Mutating a minibinder against a CHRD domain-containing protein

The target was a CHRD domain-containing protein from a Chloroflexota bacterium.

Target sequence: MVTPVHAPPPAAMVPMTAVFAIRPSSAGGAGGSVSVTLSGGTAHYHLVVTGLRPGSTHAIHDHLGSCAAAGSSNHLTVLAVPTASPAGVITVDTSVRAVDAGSGRIVIVYATANATVISGCADL

Starting binder: MKYKVSILAASPSFTKEELKKYKKEVLELAKKYGFKGVGSKKIVVDGIEFNFYYDDSTIIALFFPKNGVVVIELKKQ

Predicted complex (target, then binder):
């Protein structure tokens, strides 16, 4: 196998982006959106989380599973543990290795910095 | 009051024209209600529940039209 002498350069990868709703797990829970951009082996997450107490800190995790069974879903990574603005809003930009989501993939927003009580969840 | 209006996130099924219409509606609601200080408010218009979150510089609108999601930011200029 030899490299072609006049091959055109590889086309730039066009990012594929999907946007998912973060839905409150109970009245007064966290809402928002998760935008996922896939490029190569990387998943870029852009999160906008709303309905938070100003200045509160929230663990936000990536899990395998569904929001219907979020409490028994399998942890993949900690996306962030950010603090809400005075408007009660968090924005996060983070990249993780793209993982096979054959059993479904979710983003969980926890009620505090402890990853125990779920406040909001997005099915990806 | 002048606002810089941005789409922070929107389901890809929405057309540019639909998003332009949502931007206009959110802007009109923000002007009507003012949203002063730090707070939040739910406003229902034509069956759509607009969730507004705001502080002295920023208004965020979250709503779920047609089972999608739209997040709009208004930055107070």
């Amino acid at each position: 196998m030899v490299t072609p002498v006049h091959a055109p350069p590889p086309a730039a990868m066009v990012p594929m982006t999907a946007v998912f709703a973060i839905r409150p797990s109970s009245a007064g829970g966290a809402g928002g959106s998760v935008s996922v951009t896939l490029s190569g082996g990387t998943a870029h997450y852009h999160l906008v989380v709303t309905g938070l107490r100003p200045g509160s800190t929230h663990a936000i995790h990536d899990h395998l599973g569904s929001c219907a069974a979020a409490g028994s879903s399998n942890h993949l990574t900690v996306l962030a543990v950010p603090t809400a603005s005075p408007a009660g809003v968090i924005t996060v930009d983070t990249s993780v290795r793209a993982v096979d989501a054959g059993s479904g993939r979710i983003v969980i927003v926890y009620a505090t910095a402890n990853a125990t009580v779920i406040s909001g969840c997005a099915d990806l | 009051m002048k606002y810089k209006v941005s789409i922070l996130a929107a389901s890809p099924s929405f057309t540019k024209e639909e998003l332009k219409k949502y931007k206009k509606e959110v802007l009109e609601l923000a002007k009507k209600y003012g949203f002063k200080g730090v707070g939040s408010k739910k406003i229902v218009v034509d069956g759509i529940e607009f969730n507004f979150y705001y502080d002295d510089s920023t208004i965020i609108a979250l709503f779920f039209p047609k089972n999608g999601v739209v997040v709009i930011e208004l930055k107070k200029q």

All structures and outcomes here are computational predictions, and none was measured experimentally.

The first mutant, Y53->R, was probably a worse binder than the starting design, which remained the running best. Neither could be placed reliably on the target, so no contacts explained why arginine fared worse on the binder's third strand.

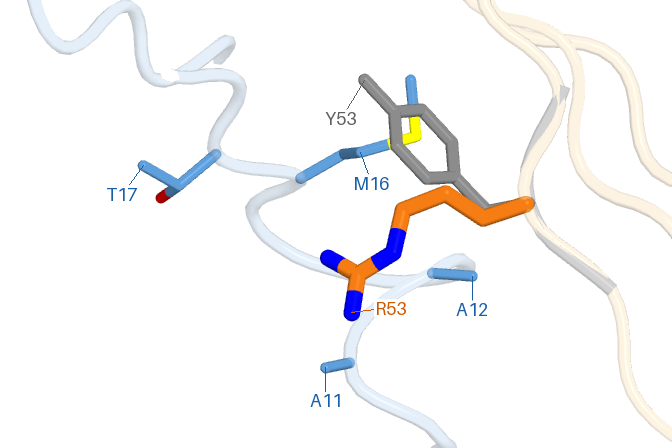
Y53->R near target A11, A12, M16 and T17, with the old binder overlaid on the new pose (old side chain gray, new orange, target blue). Throughout, dashed lines are the polar contacts of just the one model drawn; the text goes by what most predictions agree on, which may be fewer bonds.

Binding by the L8->I, Y53->F, F64->Y, N67->H mutant was predicted to far surpass that of the running best, which it replaced. A defined interface appeared. On the binder's strands, I8 rested against target V48, and F53 against target T50 and G51. In a binder loop, H67 grazed target R23, while Y64 lay against target A21 and R23 and hydrogen-bonded to the backbone of target I22 and G32. Tyrosine's hydroxyl plausibly supplied those bonds, though no single mutation could be credited.

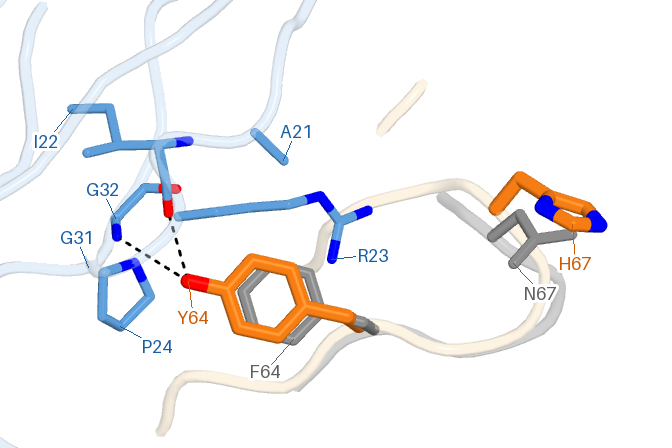
F64->Y and N67->H beside target A21, I22, R23 and G32.

Here is what Y54->V, L62->Y, Y64->W and H67->R did together: they lowered predicted affinity sharply. The model no longer settled on a pose. Binder L62 had lain against target G31 and G32, where a ring may have been too bulky, and tryptophan lacked the hydroxyl of binder Y64.

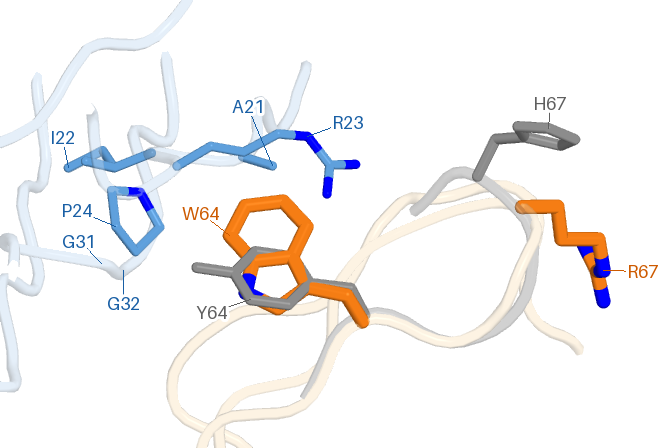
Y64->W and H67->R overlaid on the earlier pose, near target A21, I22, R23 and G32.

When D55->Y was introduced, predicted binding improved, and the mutant became the running best. On the binder's third strand, aspartate had touched target P86 and A87 and hydrogen-bonded to the latter's backbone. Tyrosine gave up the bond but kept the packing, and an aromatic ring probably suited this nonpolar loop better than a charge. Binder F53 also reached target V89, while binder I8, P12 and I60 lost their packing against target V48, V19 and V89, respectively.

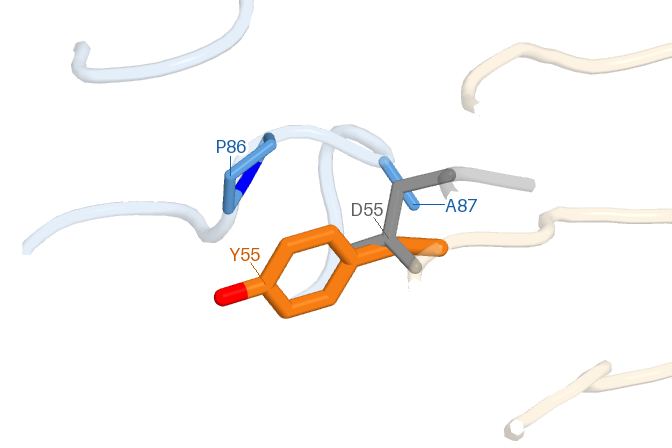
D55->Y beside target P86 and A87.

Next came Y54->D, Y64->E, H67->K and G68->R, probably a much worse binder, with no reliable pose. Three of these charged substitutions fell in the binder loop facing target R23. Glutamate might have paired with that arginine but could not reproduce the Y64 ring, and the new positive charges may have repelled it.

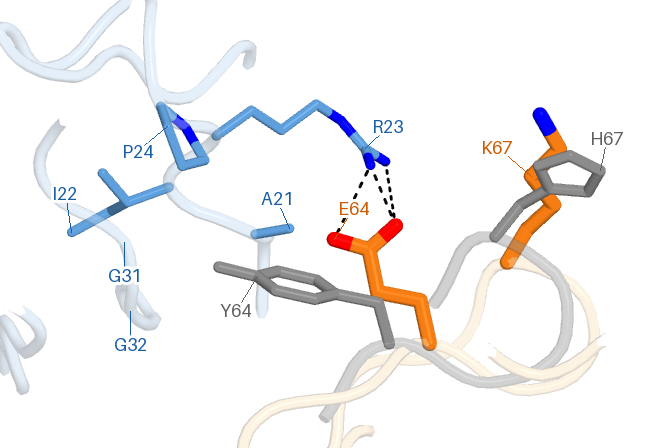
Y64->E and H67->K near target A21, I22, R23 and G32.

Modelled binding by the S11->N, F53->Q, Y55->D, D56->S mutant trailed far behind the running best. Binder N11 gained a hydrogen bond to the backbone of target V19, and binder Q53 to that of target G51, L52 and A87. However, position 53 no longer covered target T50 and V89, and binder V38 and L62 came away from target P86 and T50, respectively. The extra bonds apparently could not make up for the lost rings and packing.

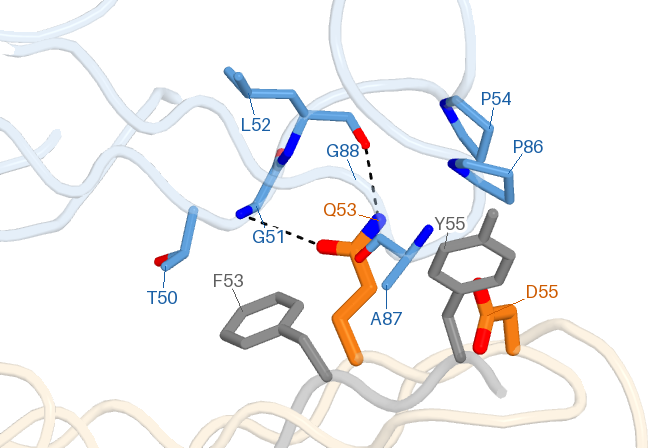
F53->Q and Y55->D among target T50, G51, L52, P86 and A87.

The effect of A10->L alone was a steep fall in predicted affinity. Alanine, on the binder's first strand, had only brushed target V19, yet leucine left the pose unresolved. The larger side chain may have crowded the interface or disturbed the binder's fold.

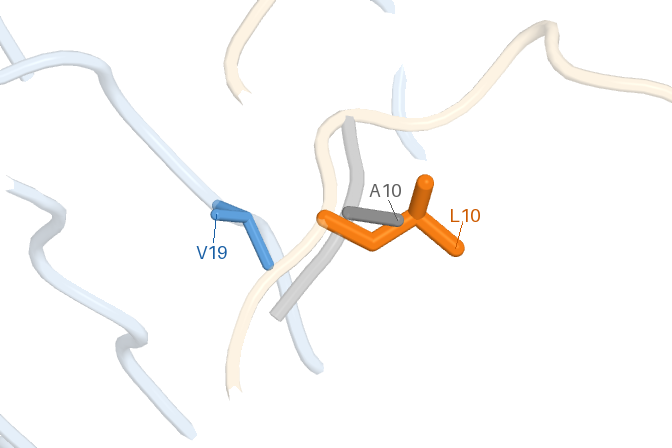
A10->L beside target V19.

With S11->Y, F53->M and Y55->L introduced, computed binding declined greatly and no dependable pose remained. The binder's rings had covered target T50, G51, V89, P86 and A87, and aliphatic chains may have been poor substitutes. Tyrosine also added bulk where binder S11 had skimmed target V19.

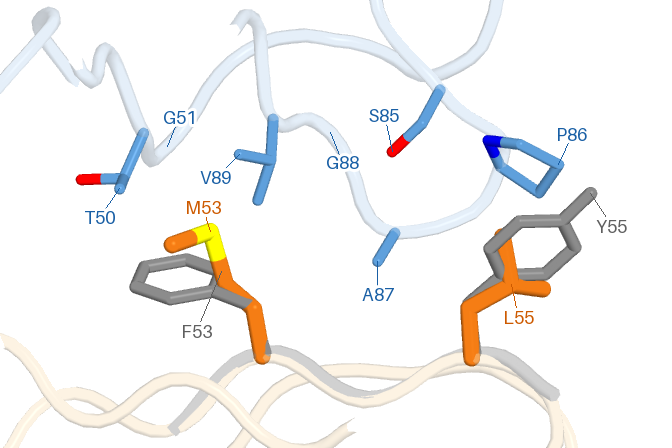
Y55->L and F53->M overlaid on the earlier pose, near target T50, G51, P86, A87 and V89.

F53->M by itself also gave what was probably a much worse binder. This mutation was enough to lose the pose. Since methionine is hydrophobic too, the result suggested that target T50, G51 and V89 favored the flat, rigid shape of a ring.

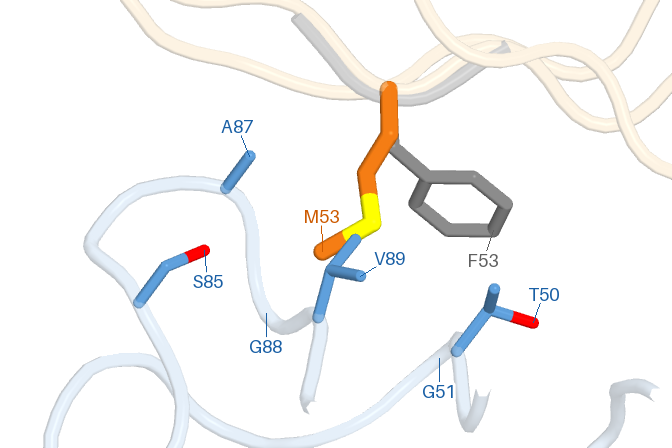
F53->M overlaid on the earlier pose, near target T50, G51 and V89.

Binding by the F53->R, Y64->L, G68->P, V71->I mutant was expected to fall far short of the running best. It had no convincing placement. The binder lost both the ring over target T50 and the tyrosine bonded to target I22 and G32, and proline may have distorted its loop near target R23.

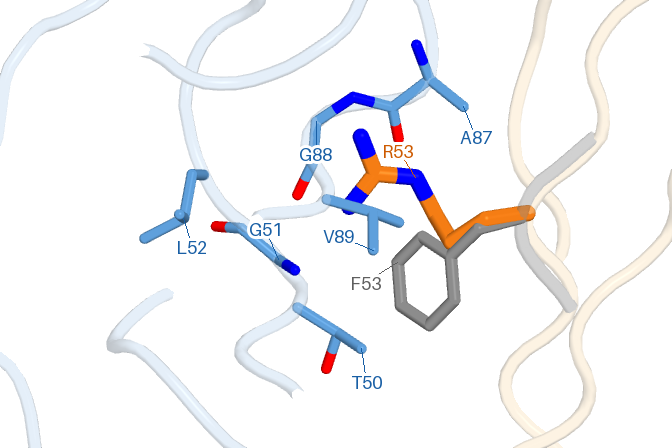
F53->R overlaid on the earlier pose, near target T50, G51 and V89.

Together, F35->L, F53->Y and H67->N raised predicted affinity, and this mutant became the running best. Binder Y53 covered target T50, G51 and V89 as phenylalanine had, and binder N67 kept the backbone hydrogen bond that histidine had by then formed with target R23. Neither residue at binder position 35 made lasting contact, so the contacts did not explain the gain. Positions 53 and 67 were now back to their starting residues.

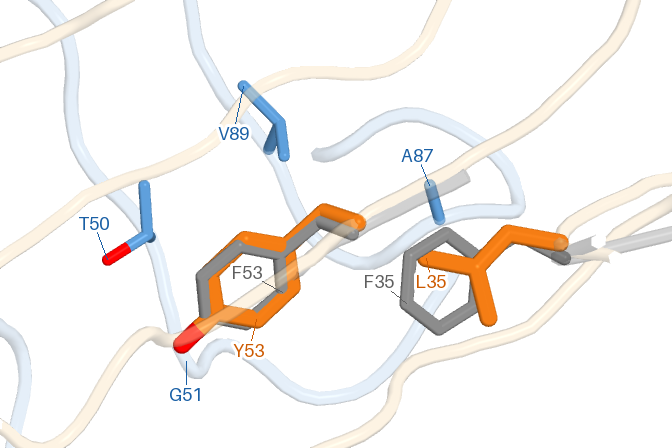
F53->Y and F35->L, shown with target T50, G51, A87 and V89.

When A9->L, Y54->L, Y64->H and V69->Q were introduced, predicted binding dropped steeply and the pose became uncertain. Binder V69 had fitted against target A21 and S33, a nonpolar contact that glutamine probably suited less well. Histidine may have been too short to make the backbone bonds of binder Y64.

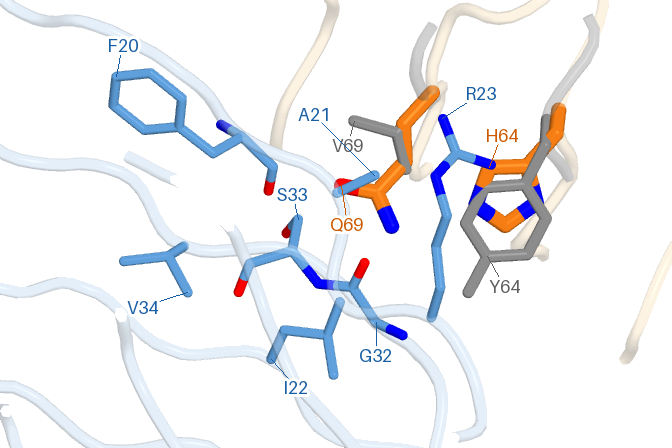
Y64->H and V69->Q overlaid on the earlier pose, near target A21, I22, R23, G32 and S33.

The A9->P, Y53->Q, L62->T mutant was probably a worse binder. Binder P9 gained packing against target S33 and V48, and binder Q53 bonded to the backbone of target G51 and L52 but left target T50 and V89. Binder T62 hydrogen-bonded to target T50, giving up leucine's cover of target G31 and G32. Although binder P12 and I60 also gained contacts, trading packing for polar bonds again seemed unfavorable.

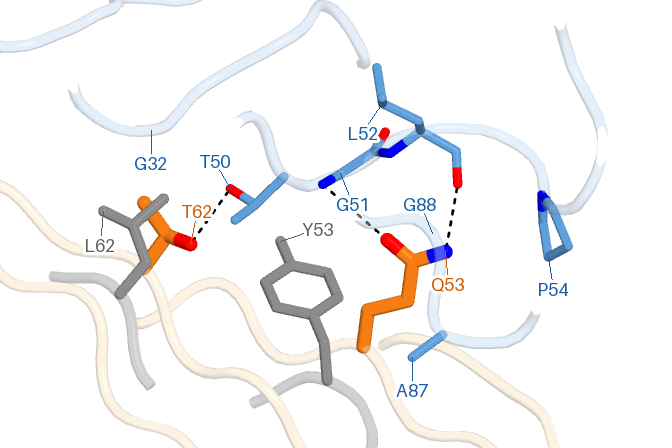
Y53->Q and L62->T among target G32, T50, G51, L52 and A87.

Predicted binding by the Y53->W, Y54->V, Y64->G mutant lagged far behind the running best, and no clear pose emerged. Glycine removed the whole side chain that had engaged target A21, I22, R23 and G32, so tryptophan's fit over target T50 and G51 could not be judged separately.

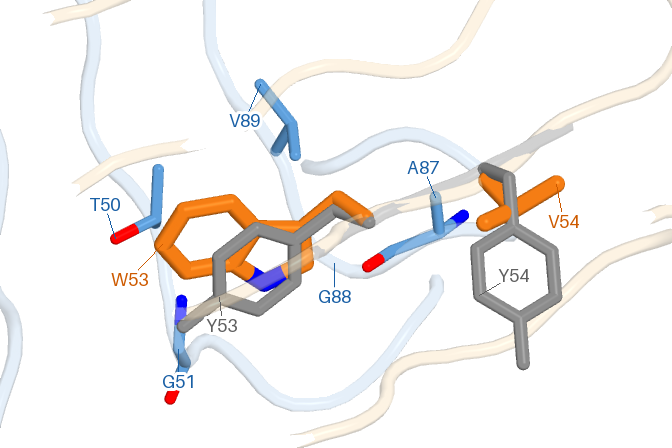
Y53->W and Y54->V overlaid on the earlier pose, near target T50, G51, A87 and V89.

The combination of S11->N, Y55->D and Y64->F cut modelled affinity substantially. Binder F64 still touched target A21 but lost target R23 and the bonds to target I22 and G32, consistent with a role for the hydroxyl. Binder D55 missed target S85, which tyrosine had reached, and binder V38 and Y53 lost target P86 and V89, respectively. Gains elsewhere, including a bond from binder N11 to the backbone of target V19, did not compensate.

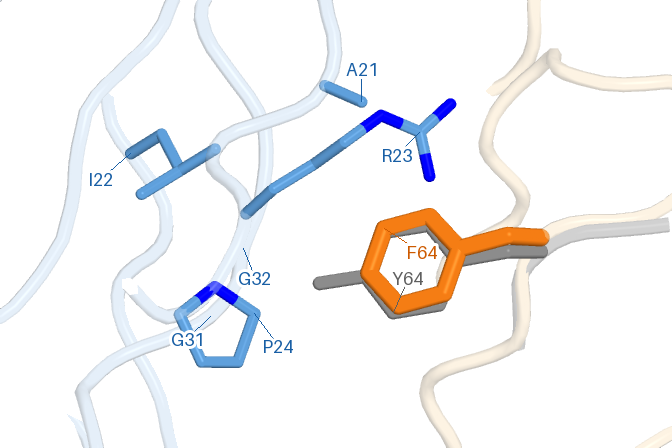
Y64->F beside target A21, I22, R23 and G32.

On introducing P12->T, Y54->W and Y55->R, computed binding declined sharply, leaving no trustworthy pose. Binder P12 and Y54 had made only glancing contacts, whereas binder Y55 had covered target S85, P86 and A87. A flexible, charged arginine probably matched that loop poorly, though the other mutations could have contributed.

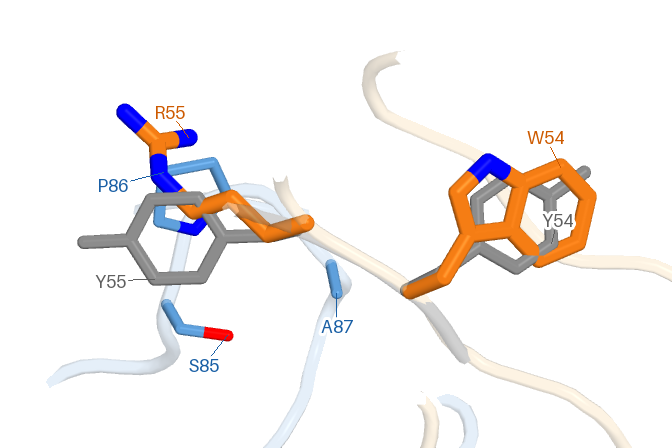
Y55->R and Y54->W overlaid on the earlier pose, near target S85, P86 and A87.

The A9->L, G39->M, L62->R, Y64->V mutant was probably a much worse binder, and could not be placed reliably. Arginine put a charge where binder L62 had covered target G31, G32 and T50, and valine could not supply the side-chain bonds of binder Y64. Enlarging binder A9 and G39 may have added crowding.

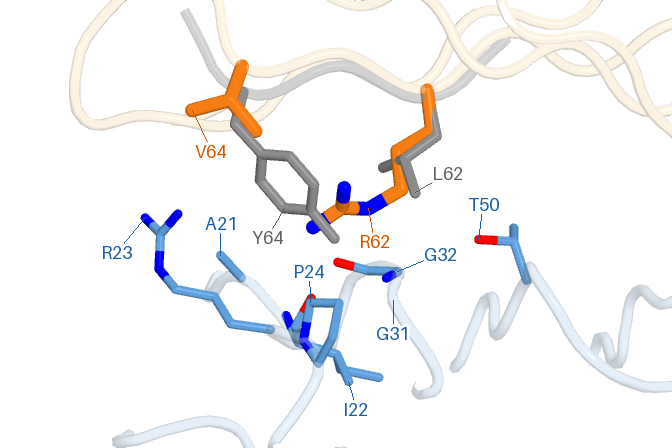
L62->R and Y64->V overlaid on the earlier pose, near target A21, R23, G31, G32 and T50.

The best design overall was the running best reached with F35->L, F53->Y and H67->N. It had a confidently modelled interface and was predicted to bind far better than the start, from which it differed by L8->I, F35->L, D55->Y and F64->Y.

Final binder: MKYKVSIIAASPSFTKEELKKYKKEVLELAKKYGLKGVGSKKIVVDGIEFNFYYYDSTIIALFYPKNGVVVIELKKQ

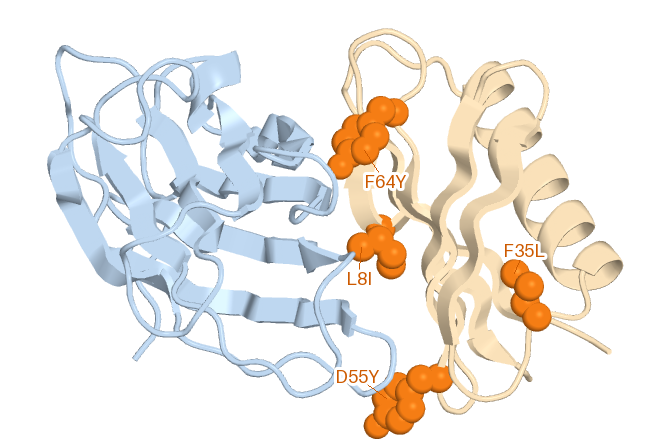
The final complex, with the target pale blue, the binder pale orange and side chains that differ from the start as orange spheres.

For this target, the predictions favored three aromatic residues on the binder: tyrosine or phenylalanine at 53 over target T50, G51 and V89; tyrosine at 55 over target S85, P86 and A87; and tyrosine at 64, lying against target A21 and R23 and bonding to the backbone of target I22 and G32. Aliphatic side chains completed the packing, with binder L62 on target G31, G32 and T50, binder V69 on target A21 and S33, and binder V38 on target P86. Binder position 67 bonded to target R23 through a backbone hydrogen bond, as either asparagine or histidine.

The predictions disfavored methionine or arginine at binder position 53, aspartate at 55 and leucine at 10, each compared in isolation. Evidence from combined mutations also argued against replacing binder Y64, adding charges around it, or exchanging hydrophobic packing for extra hydrogen bonds.